Engineer: The target is ferritin from Verrucomicrobiota: MSVPHPEVVSLLEKQLTHEFHAAQAYTALGYWCDVQHWSGYSQFFHKQAAEERTHAARILQHLADRDVVPQIGALAAPKKDYEDLEQCAQAAYDLERNNTRGIHEAYAVALKHGDFPAQVLLHWFISEQVEEEAWSDKLVAKTKRAACAGALLYLDRHLEKELSGTGGGGE
The starting nanobody, numbered sequentially along its chain, is: QVQLQESGGGLVQAGGSLRLSCAASGSPVRLYIITWYRQAPGKQREWVATMFYDGSIAYASSVEGRFTLSRDNAKNTVYLQMNSLKPEDTAVYYCNLLNKEGQYWGQGTQVTVSS

Predicted starting complex, target first:
Amino acid sequence: MSVPHPEVVSLLEKQLTHEFHAAQAYTALGYWCDVQHWSGYSQFFHKQAAEERTHAARILQHLADRDVVPQIGALAAPKKDYEDLEQCAQAAYDLERNNTRGIHEAYAVALKHGDFPAQVLLHWFISEQVEEEAWSDKLVAKTKRAACAGALLYLDRHLEKELSGTGGGGE
Amino acid sequence: QVQLQESGGGLVQAGGSLRLSCAASGSPVRLYIITWYRQAPGKQREWVATMFYDGSIAYASSVEGRFTLSRDNAKNTVYLQMNSLKPEDTAVYYCNLLNKEGQYWGQGTQVTVSS
């Protein structure tokens, strides 16, 4: 299997760093929510952190399979202080938008160099980001609509139930 | 069945403009990643521009600032506006629609830019 063009490698490694950053950022969101006693939001963000690590693994394995030792980049510390759950939900949406921009940039570079294996990898990511943006946008909207503490508690309980497997989404 | 028909190609002098159209039938264009490619005689097919699902657009550096990709959902048609054309832009231009299920190609339209 041919080694990718250096520019393709560079953009895949850049996106790898974005995926690791997203995992770290979701971890920070999860623990802020935990300390604030929003256990549903906390579990949801921890699940997202785990999913971003699997996204990083896809890029790592693609590069390794093409005889590239991946460069693991440095990560800036994620934000740790939030004002409320709305700010947390907005941060998640902003993370997903930033990931989409990085994925589109890498895809354009793969197109530029006619790199079909990278295009297949990145097409999976493009499709995944449609779903990631959809749920994060919905979380922002629902959090904003929760006009009182009772509505937020209901939404938080709904998220927790969904992730515990009794609501259909968990283990 | 998705079918694509490119049009709008032709002969133009350097510095001129052309607008290519890609009319689709069988499925809405908004459901696809939309790409234009071009192929000059004796050369490999070259990427020109891509529109993603969210409407964001990426251009090849050789055409950025001169070409504009757009979509008209009501007419189910994709456009490539080509300005400040150069002899190097001479090629057959192909429209491509791509989604999870596969991709569809048009037959291409010839663009010839004379010096």

Analyst: Nothing here is measured in a lab; every structure and outcome is a computed prediction.

Engineer: The first trial is F52L, in the binder's CDR2. How does it fare?

Analyst: It underperforms the starting design in silico by a wide margin. Phe52 packs against the target's His104, Tyr107 and Ile126, but with leucine no reliable binding pose emerges. Leucine is also hydrophobic, so the site may need the size or flat face of the ring.

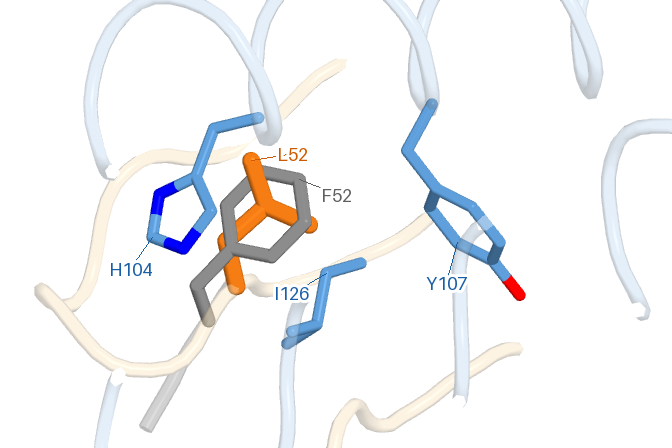
F52L beside the target's His104, Tyr107 and Ile126, with the old side chain gray, the new one orange and target residues blue. These views use one predicted model apiece and draw its polar contacts as dashes; the text counts only contacts that most of the models share.

Engineer: What about N99R, in CDR3?

Analyst: That falls far below the start. Asn99 only grazes the target's His123, yet the arginine variant cannot be placed with confidence. So light a contact doesn't explain the drop, though the added bulk or charge may be hard to accommodate.

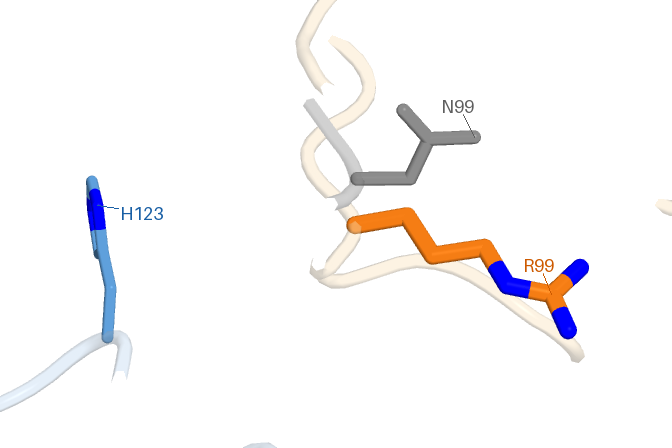
N99R with the target's His123.

Engineer: And Y53R, in CDR2?

Analyst: It underperforms heavily, with no dependable pose. Tyr53 lies against the target's Ile126 and Val130, and a flexible, charged arginine is probably a poor cover for those nonpolar side chains.

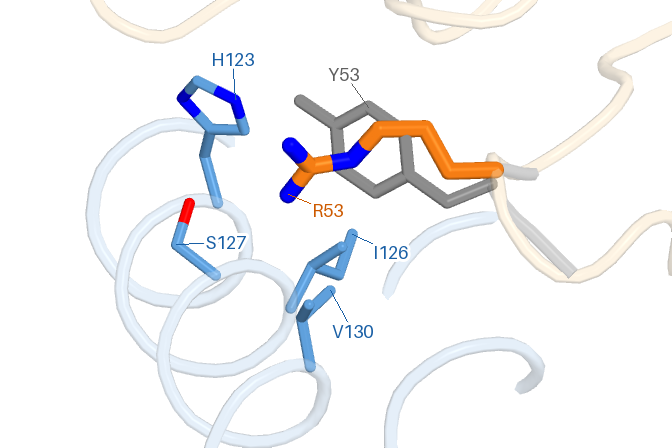
Y53R laid onto the earlier design's pose, with the target's His123, Ile126, Ser127 and Val130.

Engineer: What does I33V do in CDR1?

Analyst: It also does far worse in silico. Ile33 rests on the target's Ile126, whereas valine leaves the pose uncertain. Valine is one carbon smaller, which suggests that this position needs reach.

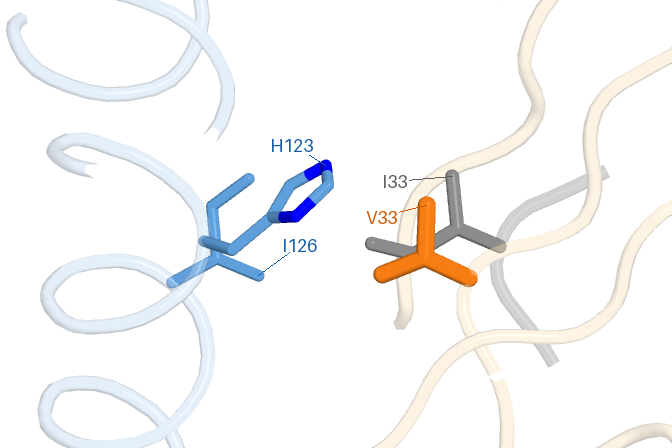
I33V with the target's His123 and Ile126.

Engineer: How does Y53F compare?

Analyst: It badly underperforms the start, again without a trustworthy pose. Phenylalanine keeps the ring that meets the target's Ile126 and Val130 and drops only the hydroxyl. That hydroxyl appears to matter, although the starting contacts don't show why.

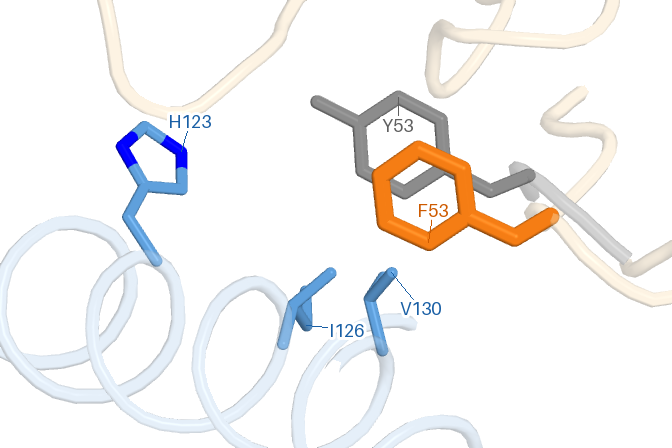
Y53F with the target's His123, Ile126 and Val130.

Engineer: What happens with I33M?

Analyst: It outperforms the start in silico and becomes the best design so far. Met33 keeps isoleucine's contact with the target's Ile126 and also reaches Tyr107. A longer, flexible hydrophobic chain seems to fill this space better, consistent with the shorter valine's result.

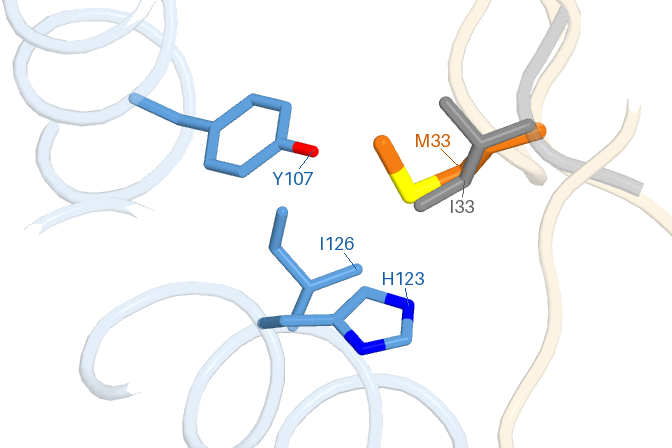
I33M with the target's Tyr107, His123 and Ile126.

Engineer: With Met33 in place, what does F52I give?

Analyst: A steep fall from the best design so far. Phe52's packing on the target's His104, Tyr107 and Ile126 gives way to an uncertain pose. As with leucine, a branched aliphatic chain seems unable to stand in for the ring.

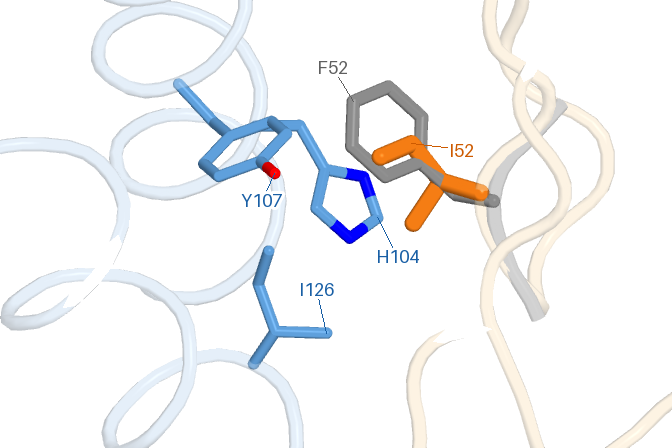
F52I with the target's His104, Tyr107 and Ile126.

Engineer: The next trial pairs substitutions in CDR2 and CDR3, A58K/N99S. What is the result?

Analyst: The pair outperforms the best design so far, and both are kept. Ala58 hardly reaches the target's Ala108, while the longer Lys58 packs against it and His104. Ser99 just brushes the target's His123, as asparagine did. Elsewhere, the binder's Met33 now packs on His123 and its Tyr53 hydrogen-bonds to that histidine, while its Lys100 loses a salt bridge to the target's Glu131. Lysine's reach may help, but neither substitution appears alone, so the credit can't be divided.

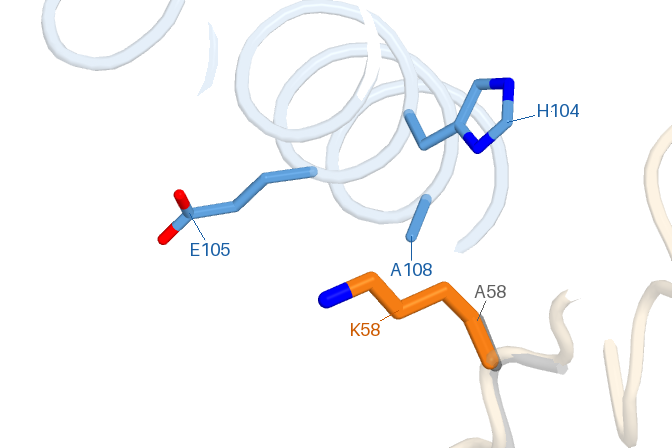
A58K with the target's His104, Glu105 and Ala108.

Engineer: What about Y53H/K100L, in the same loops?

Analyst: Together they underperform by a long way, and no credible pose remains. Before the change, Tyr53 hydrogen-bonds to the target's His123 and covers Ile126 and Val130, while Lys100 lies against the target's Ser127. Histidine may be too short for tyrosine's role, and leucine puts a nonpolar group by a polar surface. Either or both could be responsible.

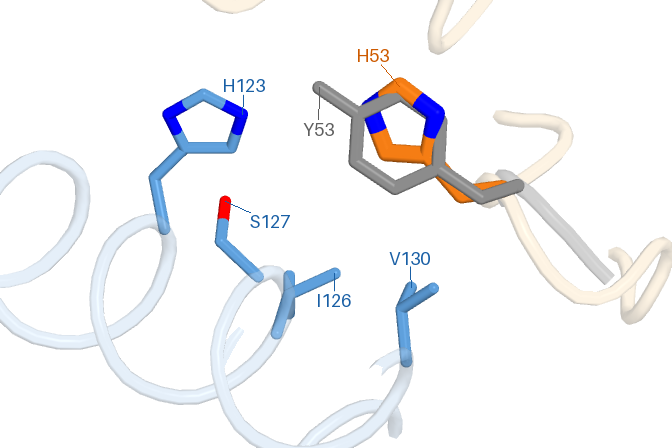
Y53H laid onto the earlier design's pose, with the target's His123, Ile126, Ser127 and Val130.

Engineer: How does D54M fare, in CDR2?

Analyst: Far below the best design so far. Asp54 forms a salt bridge with the target's Arg97, though it also sits near the like-charged Glu133. Methionine removes both interactions and packs on the target's Val130. The salt bridge is apparently worth more than the new packing and relieved repulsion together.

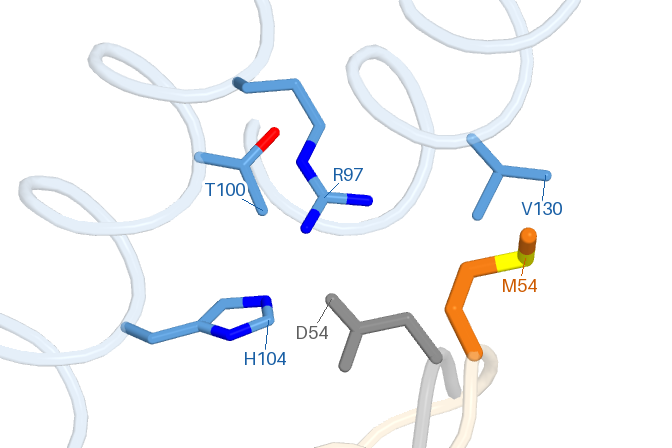
D54M with the target's Arg97, Thr100, His104 and Val130.

Engineer: And T50V, also in CDR2?

Analyst: This one outperforms the best design so far and is carried forward. At this stage Thr50 makes only a glancing contact with the target's Leu111, whereas Val50 packs against it. Exchanging a hydroxyl for a methyl preserves the shape and probably suits that nonpolar neighbor better. The binder's Lys58 also gains packing against the target's Glu105.

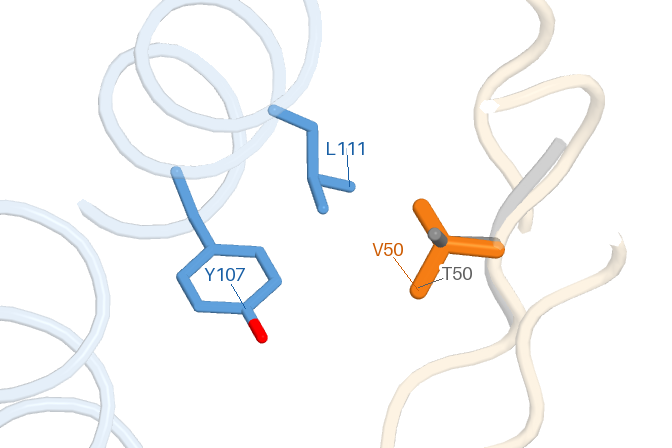
T50V with the target's Tyr107 and Leu111.

Engineer: Building on Val50, what does L98V do in CDR3?

Analyst: It underperforms in silico. Valine still packs on the target's His123, as leucine does, but the binder's framework residue Tyr37 loses contact with the target's Leu111. The shorter side chain may subtly change how the nanobody sits.

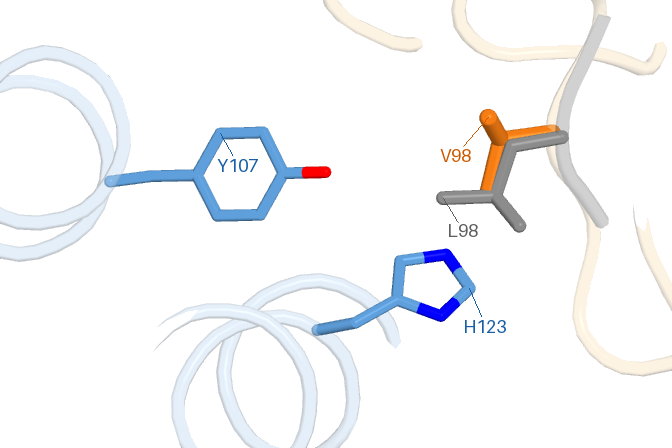
L98V with the target's Tyr107 and His123.

Engineer: What about the combination S56G/L98V?

Analyst: That also underperforms the best design so far. Glycine at CDR2 position 56 gives up serine's hydrogen bond to the target's His104 and makes no lasting contact. Val98 now only skims the target's His123, and the binder's Tyr37 again leaves Leu111 on the target. Since L98V does worse by itself, the cost of losing the serine is unclear.

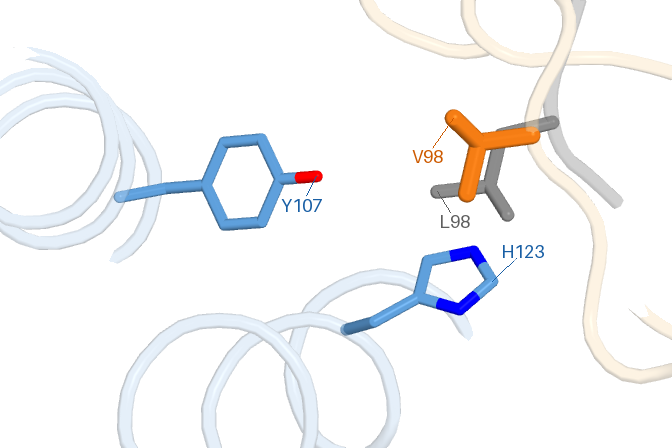
L98V in the S56G/L98V variant, with the target's Tyr107 and His123.

Engineer: How does F52W turn out?

Analyst: It underperforms sharply, with no convincing pose. Tryptophan is aromatic, but may be too large for Phe52's place among the target's His104, Tyr107 and Ile126. With the leucine and isoleucine results, this suggests a need for phenylalanine's particular size and shape.

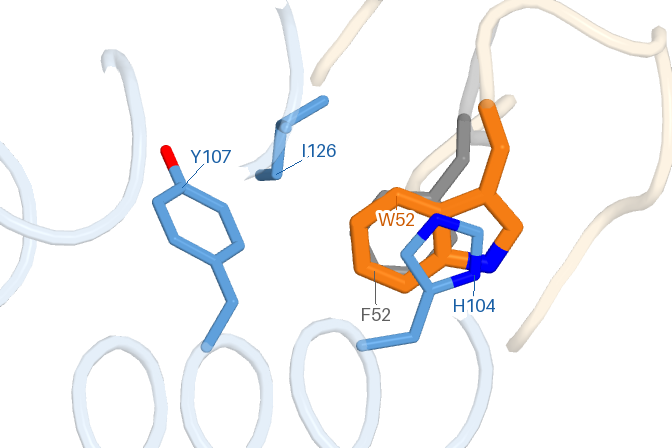
F52W with the target's His104, Tyr107 and Ile126.

Engineer: What comes of L98S?

Analyst: A large drop in silico. Serine makes only faint contact with the target's His123, where leucine packs. The binder also loses Tyr37's packing on the target's Leu111, Tyr53's hydrogen bond to His123 and Lys58's packing on Glu105. Small, polar serine does worse than valine, so leucine's hydrophobic bulk probably supports the wider interface.

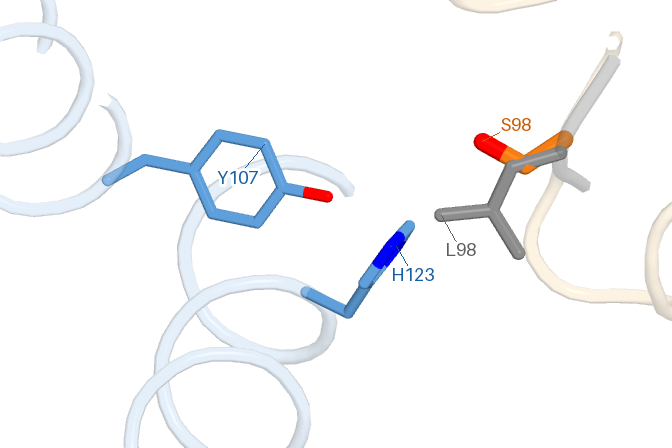
L98S with the target's Tyr107 and His123.

Engineer: And K100V, in CDR3?

Analyst: It greatly underperforms the best design so far. Lys100 packs on the target's Ser127, while valine scarcely reaches that serine or His123. The salt bridge to the target's Glu131 is already absent, so its loss isn't the explanation. Lysine's length or its charge may still suit this polar area.

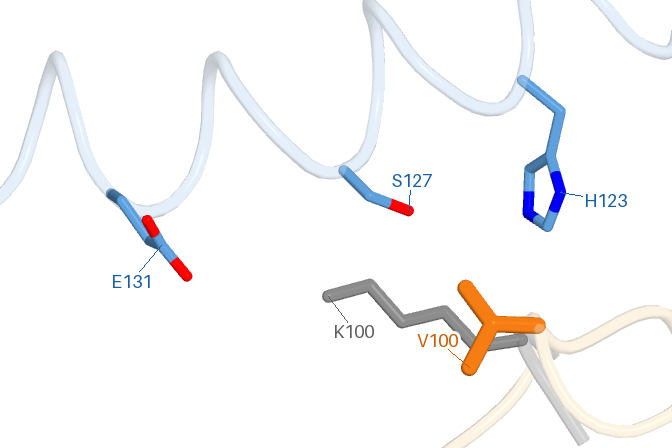
K100V with the target's His123, Ser127 and Glu131.

Engineer: Which design is best overall?

Analyst: The one carrying I33M/T50V/A58K/N99S. It far outperforms the start in silico, and its interface is predicted with confidence. Its sequence is: QVQLQESGGGLVQAGGSLRLSCAASGSPVRLYMITWYRQAPGKQREWVAVMFYDGSIKYASSVEGRFTLSRDNAKNTVYLQMNSLKPEDTAVYYCNLLSKEGQYWGQGTQVTVSS

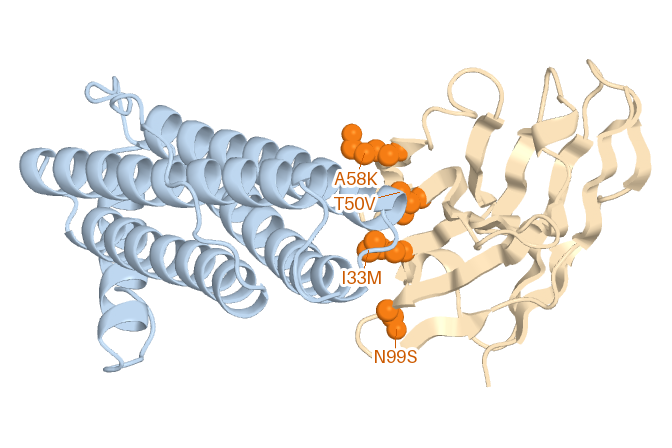
The whole final complex, with the target pale blue, the binder pale orange and side chains that differ from the start as orange spheres.

Engineer: What does this target want from a binder?

Analyst: The predictions favor closely fitted hydrophobic side chains on its helices. On the binder, that means phenylalanine at 52 against the target's His104, Tyr107 and Ile126, the longer methionine at 33 reaching Tyr107 and Ile126, and leucine at 98 on His123. Valine at 50 suits the target's Leu111, alongside the binder's framework Tyr37 and Trp47, neither of which is varied here.

They also favor specific polar groups: tyrosine at 53 covering the target's Ile126 and Val130 and hydrogen-bonding to His123, aspartate at 54 pairing with Arg97, and lysine at 100 along Ser127. The binder's Ser56, Lys58 and Ser99 belong to the best design, but their individual value is unresolved.

The changes to avoid, on these predictions, are shortening 33 or 98, replacing the ring at 52 with a branched chain or a larger ring, losing the tyrosine hydroxyl at 53, putting arginine at 99, and trading the charged residues at 54 or 100 for hydrophobic ones.